# Fitting a minibinder to the CS domain of TDRD12

How does a small protein grip a surface of strands and loops? Exposed backbone needs hydrogen-bond partners, greasy side chains need shelter from water, and lysines need to stay solvated or meet a countercharge. Our site posed these problems together. It lay on the CS domain of the putative ATP-dependent RNA helicase TDRD12 from Bombyx mori.

The target sequence: LSKPKICWSQNKNTVKLKILIAGIEDYKLKIEDRAVAFSANHCDVEYGFKLELYGVVDVNKSRHSNKGQYVLVTMTKLMCRNWLALT

The starting minibinder, 65 residues long: QLTLFPPFDPNDPDIVGFEIEIDLDDEPGIFYAYLYTKKGRKIKATYYRDDKGRFRLISKEVLDN

Here is the predicted structure of the unmutated complex.
Amino acid sequence: LSKPKICWSQNKNTVKLKILIAGIEDYKLKIEDRAVAFSANHCDVEYGFKLELYGVVDVNKSRHSNKGQYVLVTMTKLMCRNWLALT
Amino acid sequence: QLTLFPPFDPNDPDIVGFEIEIDLDDEPGIFYAYLYTKKGRKIKATYYRDDKGRFRLISKEVLDN
């Protein structure tokens, strides 16, 4: 099971996670209040990971979409403050 | 675990944002910090994180178009 490269950034309100797989057609992503899980099969490679997040996110205000060059996950923080780490 | 320990002063008024790039299969190892300045410059800083969690700056470069 391969793990992809990721990029992440934040402001006080949000954490953005980019999953750097270009041209993906199908993927599964689950956002929980303190975790995010990803899986996909792409070009005969099986990808998957789960991250236990540093802080709590509001699942109902969190979103994800395919941007072509990456999958973007935008997670809304429950407490509006900067995290010290992603996990 | 992935960390945000910034490779720069988080209170630097010239830095308006940053982004951390990590290969999830590569720990300990190389990671990259992309710094965005008020003047629109993008700086790529390459770091090594050792197995004791210490960070060492390897290089910096400006990625302006």
């Amino acid at each position: 099971l391969s793990k992809p490269k990721i990029c992440w950034s934040q402001n006080k309100n949000t954490v953005k996670l980019k999953i750097l797989i270009a041209g993906i057609e199908d993927y599964k992503l689950k956002i929980e209040d303190r975790a995010v899980a990803f899986s996909a099969n792409h070009c005969d490679v099986e990808y998957g990971f789960k991250l236990e997040l540093y802080g709590v996110v509001d699942v109902n205000k969190s979103r994800h979409s395919n941007k072509g060059q990456y999958v973007l996950v935008t997670m809304t923080k429950l407490m509006c403050r900067n995290w010290l780490a992603l996990t | 675990q992935l960390t945000l320990f910034p490779p720069f002063d988080p209170n630097d008024p010239d830095i308006v944002g940053f982004e951390i790039e990590i290969d999830l299969d590569d720990e300990p190892g190389i990671f990259y910090a992309y710094l965005y300045t008020k003047k629109g410059r993008k700086i790529k800083a390459t770091y090594y994180r050792d197995d004791k969690g210490r960070f060492r700056l390897i290089s910096k470069e400006v990625l302006d178009n």

Every structure and every verdict on binding came from computation, with nothing measured. A script chose the mutations, applying each set to the best design so far, which I will call the reference. Mutations always refer to the binder.

## I22V+D64A

We began without a reliable binding pose, so neither I22, in the binder's first strand, nor D64, in a loop, had assignable contacts. The mutant came out level in the prediction. Shortening both side chains left the pose unresolved, and the start remained the reference.

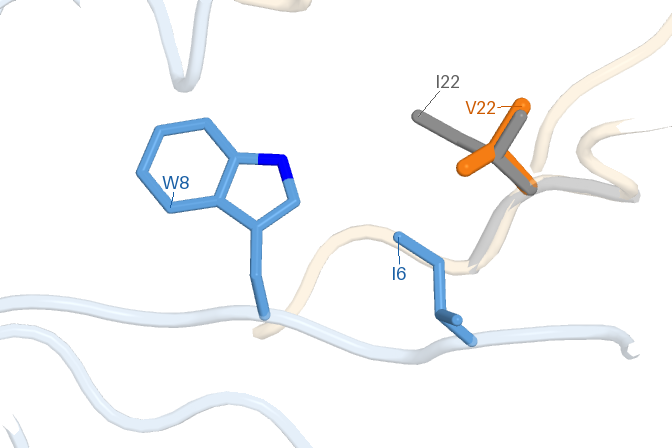
I22V beside target I6 and W8, with the old side chain gray, the new one orange and target residues blue. Each close-up shows one of several predicted models, with close polar atoms joined by dashes; the discussion ignores those that don't recur across predictions.

## L2Y+I22M

Loop residue L2 became aromatic and I22 became a flexible methionine; neither had established partners. This mutant was predicted to bind more weakly. It also lacked a dependable pose, so contacts offered no explanation.

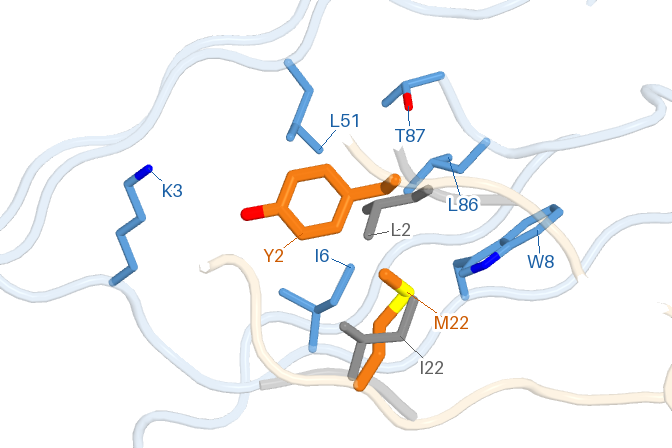
L2Y+I22M with target K3, I6, W8, L51, L86 and T87.

## I20R+D25S

Next, the first strand gained a positive charge and the following loop lost a negative one, again at positions without known contacts. The pair came out behind in the prediction. With placement still uncertain, I cannot say why.

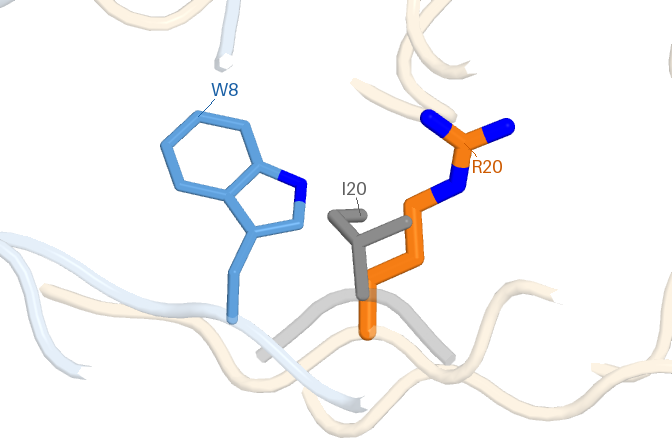
I20R beside target W8.

## F18Y+L35I

Here F18 in the first strand gained a hydroxyl, and L35 in the second became its isomer. Neither had a defined partner. The mutant was predicted to bind slightly more tightly and became the reference.

Now we had a pose. Y18 hydrogen-bonded to target Q10, while I35 made no persistent contact. The hydroxyl plausibly helped, although I35 could have acted through the fold.

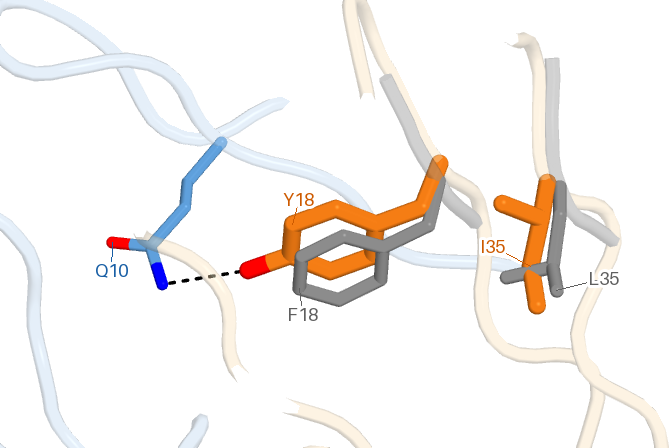
F18Y+L35I with target Q10.

## Y18F+I20F

This pair removed the hydroxyl from Y18, the partner of target Q10, and enlarged I20, which lay against target W8 and shared a backbone hydrogen bond with it. The mutations were predicted to destabilize the complex. The pose became unreliable, perhaps through the lost polar bond, crowding near the tryptophan, or both.

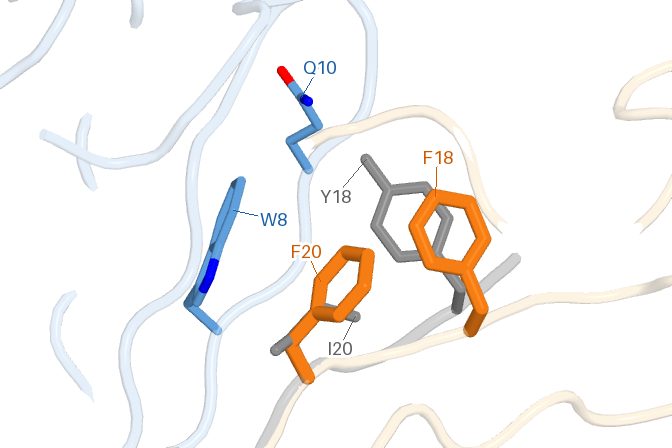
Y18F+I20F with target W8 and Q10.

## F5K+I20F

The same replacement beside target W8 now accompanied a lysine at F5, a loop residue that grazed target L84 and A85. Predicted binding was weaker, and again no trustworthy pose emerged. The shared I20F suggested that a ring fitted poorly there, but it was never tested alone.

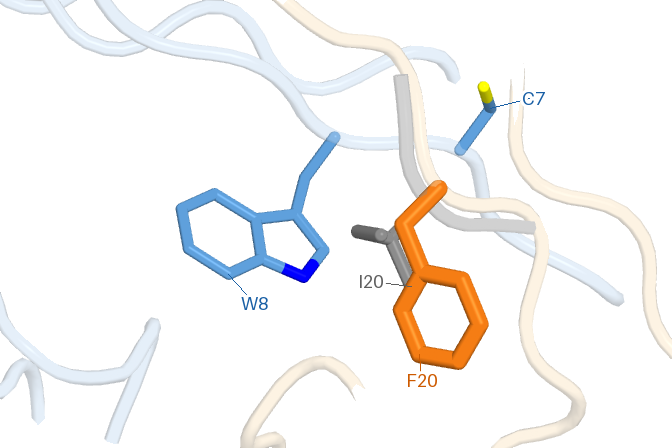
I20F beside target C7 and W8.

## L4Y+D25E

Consider two separate loops. Binder L4 brushed target W8, L84, A85 and L86, while D25 rested against target K3 and hydrogen-bonded to its backbone. The mutant came out ahead in the prediction, and both mutations were carried forward.

Y4 formed a backbone hydrogen bond with target L86 and nestled against L86 and T87. E25 preserved the aspartate's contacts. The added backbone pairing probably helped, though neither mutation could claim sole credit.

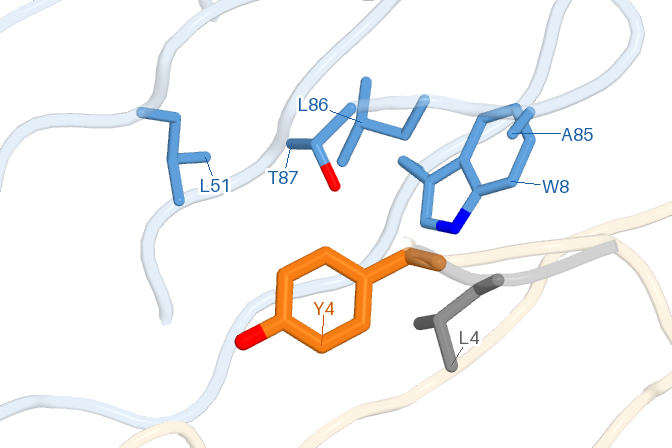
L4Y with target W8, L51, A85, L86 and T87.

## Q1V+F5V

Valines replaced Q1, which only skimmed target T87, and F5, which leaned on target A85. Predicted binding was essentially unchanged, so the reference stayed. V1 had no lasting partner, and V5 made only glancing contact with target L84 and A85. Apparently neither original side chain was essential.

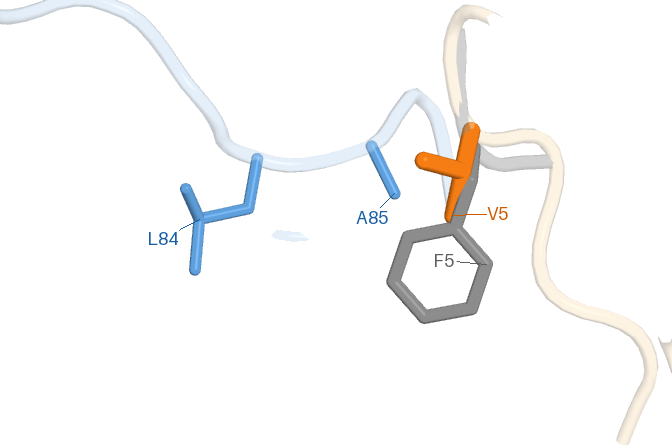
F5V beside target L84 and A85.

## Q1E+P6M

Now Q1, loosely touching target T87, became glutamate, and loop residue P6, resting on target W8, became methionine. This mutant was predicted to bind far more tightly and took over as the reference.

M6 lay against target W8 and L84 and formed a backbone hydrogen bond with L84. Binder P10 reached target N82, F5 lost its packing against target A85, and E1 had no steady partner. Remember that proline lacks an amide hydrogen and restricts the backbone. Replacing it plausibly let this loop pair with the target, although P6M was not isolated.

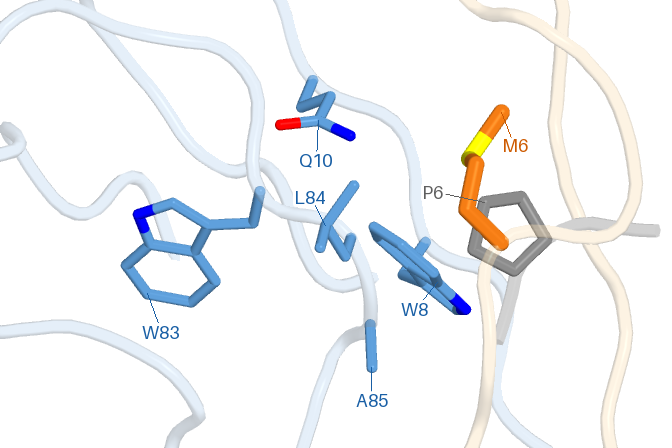
P6M with target W8, Q10, W83, L84 and A85.

## I22W+E25W

Tryptophans replaced I22, whose backbone paired with target I6, and E25, which contacted target K3 and bonded to its backbone. The prediction put this mutant far behind. No credible pose remained; the large rings may have obstructed the strand and its adjoining loop.

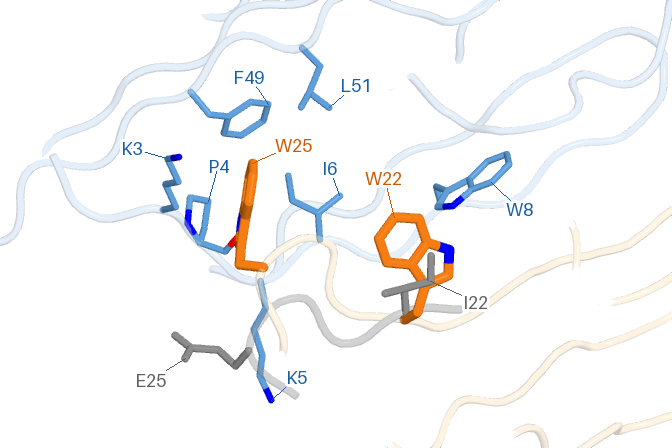
I22W+E25W, with the old binder laid onto the new pose, beside target K3, P4, K5, I6, W8, F49 and L51.

## Y4L+I22Y

Y4, lying along target L86 and T87, returned to leucine, while I22, paired with target I6, became tyrosine. Together they were predicted to destabilize the complex.

Yet L4 retained the tyrosine's contacts, Y22 kept its backbone bond while adding packing against target I6 and W8, and binder P10 reached target L84. The contacts did not explain the loss, though a ring at position 22 might have introduced strain.

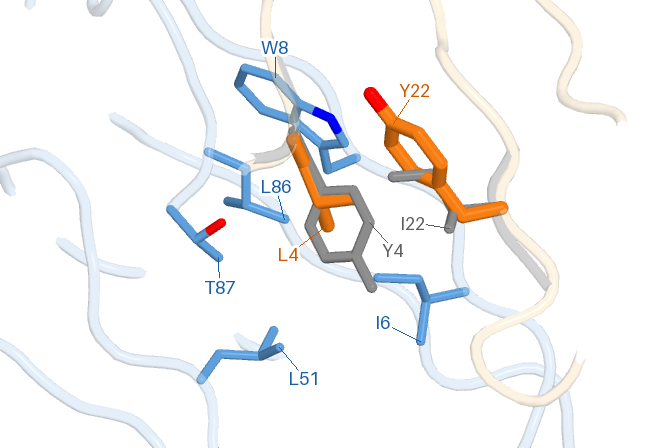
Y4L+I22Y with target I6, W8, L51, L86 and T87.

## E21V+D23Q

Two acidic residues in the first strand became neutral: E21, which touched target C7, and D23, which touched target K5. This mutant probably came out behind in the prediction.

V21 contacted target K5 and C7. Q23 hydrogen-bonded to the backbone of target K3, while binder E25 lost its own bond there. That trade perhaps gained nothing, while removing negative charge near lysines may have cost something.

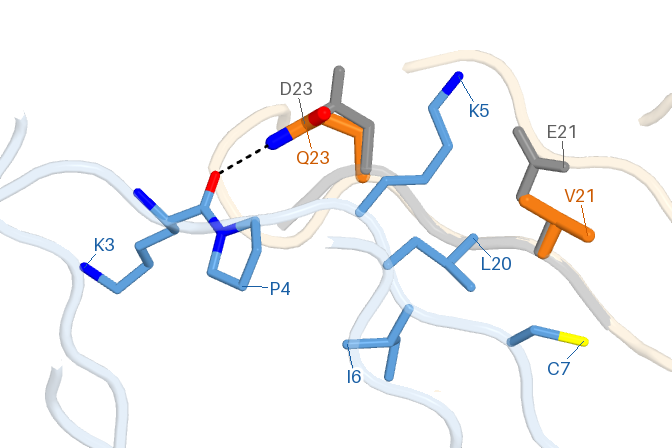
E21V+D23Q with target K3, P4, K5, I6, C7 and L20.

## E19I+L24M

Binder E19 formed a salt bridge with target K18. Loop residue L24 sat among target K3, I6 and F49, its backbone bonded to target P4. With isoleucine and methionine in their places, the mutant was predicted to bind far more weakly.

I19 touched target C7 instead, and M24 kept its neighbors but lost the backbone bond. The binder's N-terminal contacts also rearranged. Either lost polar interaction could have contributed, and the new contacts apparently did not compensate.

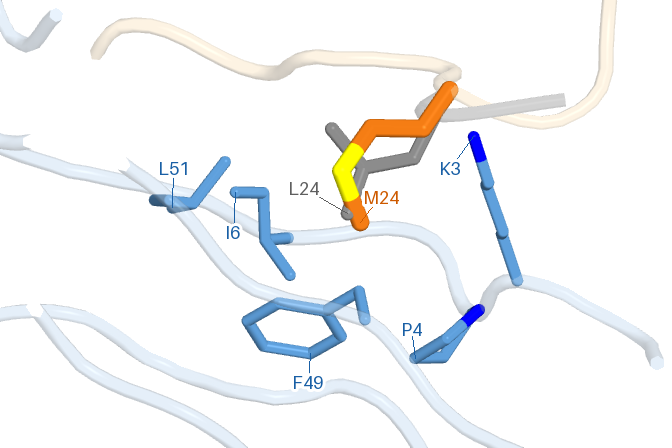
L24M with target K3, P4, I6, F49 and L51.

## Y4L+M6L

Leucines replaced Y4, against target L86 and T87, and M6, against target W8 and L84. The prediction was about even, and the reference stood.

Both leucines preserved the packing and backbone bonds, while binder F5 and P10 gained contacts around target L84. I infer that this stretch depended more on backbone pairing and hydrophobic coverage than on tyrosine or methionine specifically.

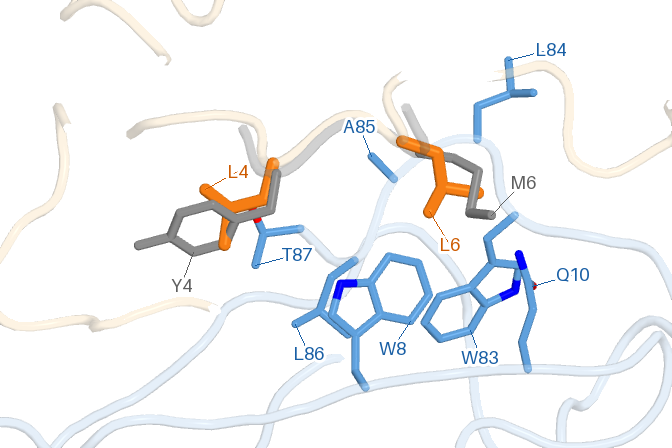
Y4L+M6L with target W8, Q10, W83, L84, A85, L86 and T87.

## M6F+L24F

Phenylalanines replaced M6, beside target W8 and L84, and L24, beside target K3, P4, I6 and F49. The pair was predicted to destabilize the complex greatly.

The pose shifted. F6 retained only target W8, F24 retained target K3 and I6, and backbone bonds from binder positions 2, 4, 6 and 24 disappeared. New contacts included a salt bridge from D23 to target K5, but one or both rings had probably pushed the chains out of alignment.

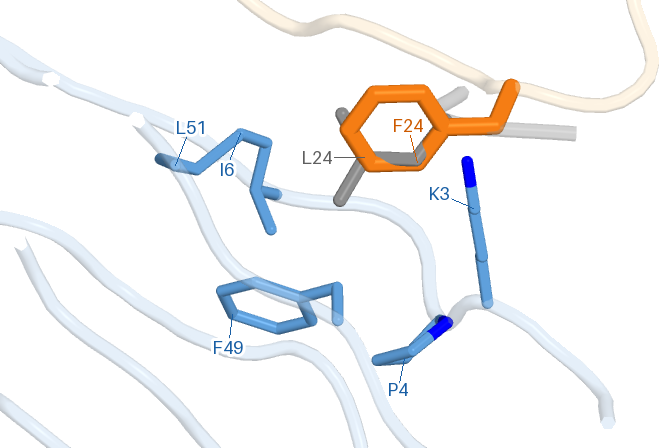
L24F with target K3, P4, I6, F49 and L51.

## What the predictions favored

The best design carried Q1E+L4Y+P6M+F18Y+D25E+L35I. It had a confidently modelled interface and was predicted to bind far more tightly than the start.

Its sequence: ELTYFMPFDPNDPDIVGYEIEIDLEDEPGIFYAYIYTKKGRKIKATYYRDDKGRFRLISKEVLDN

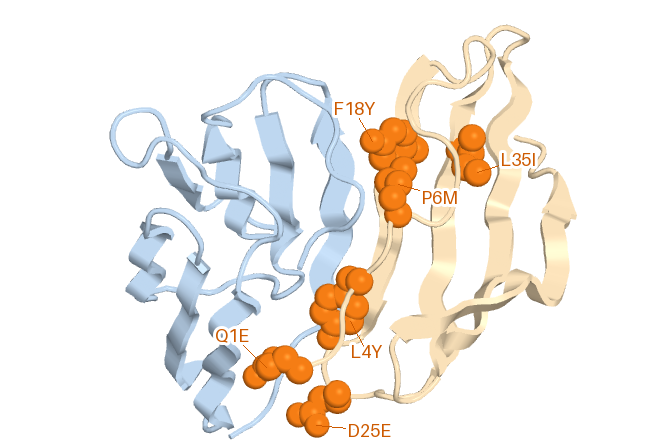
The final complex, with the target pale blue, the binder pale orange and side chains differing from the start as orange spheres.

So what did this target want? The predictions favored backbone pairing along two stretches: binder positions 20, 22 and 24 with target W8, I6 and P4, and binder positions 4 and 6 with target L86 and L84. Isoleucines at 20 and 22 and leucine at 24 suited the former. The latter accepted tyrosine or leucine at 4, and methionine or leucine in place of proline at 6.

Around these, the favored design placed tyrosine at 18 beside target Q10, glutamate at 19 against target K18, and acidic residues at 21, 23 and 25 along target C7, K5 and K3. With the caution that mutations always came in pairs, the predictions argued against removing those acids, against methionine at 24, and against aromatic rings at 6, 20, 22 or 24.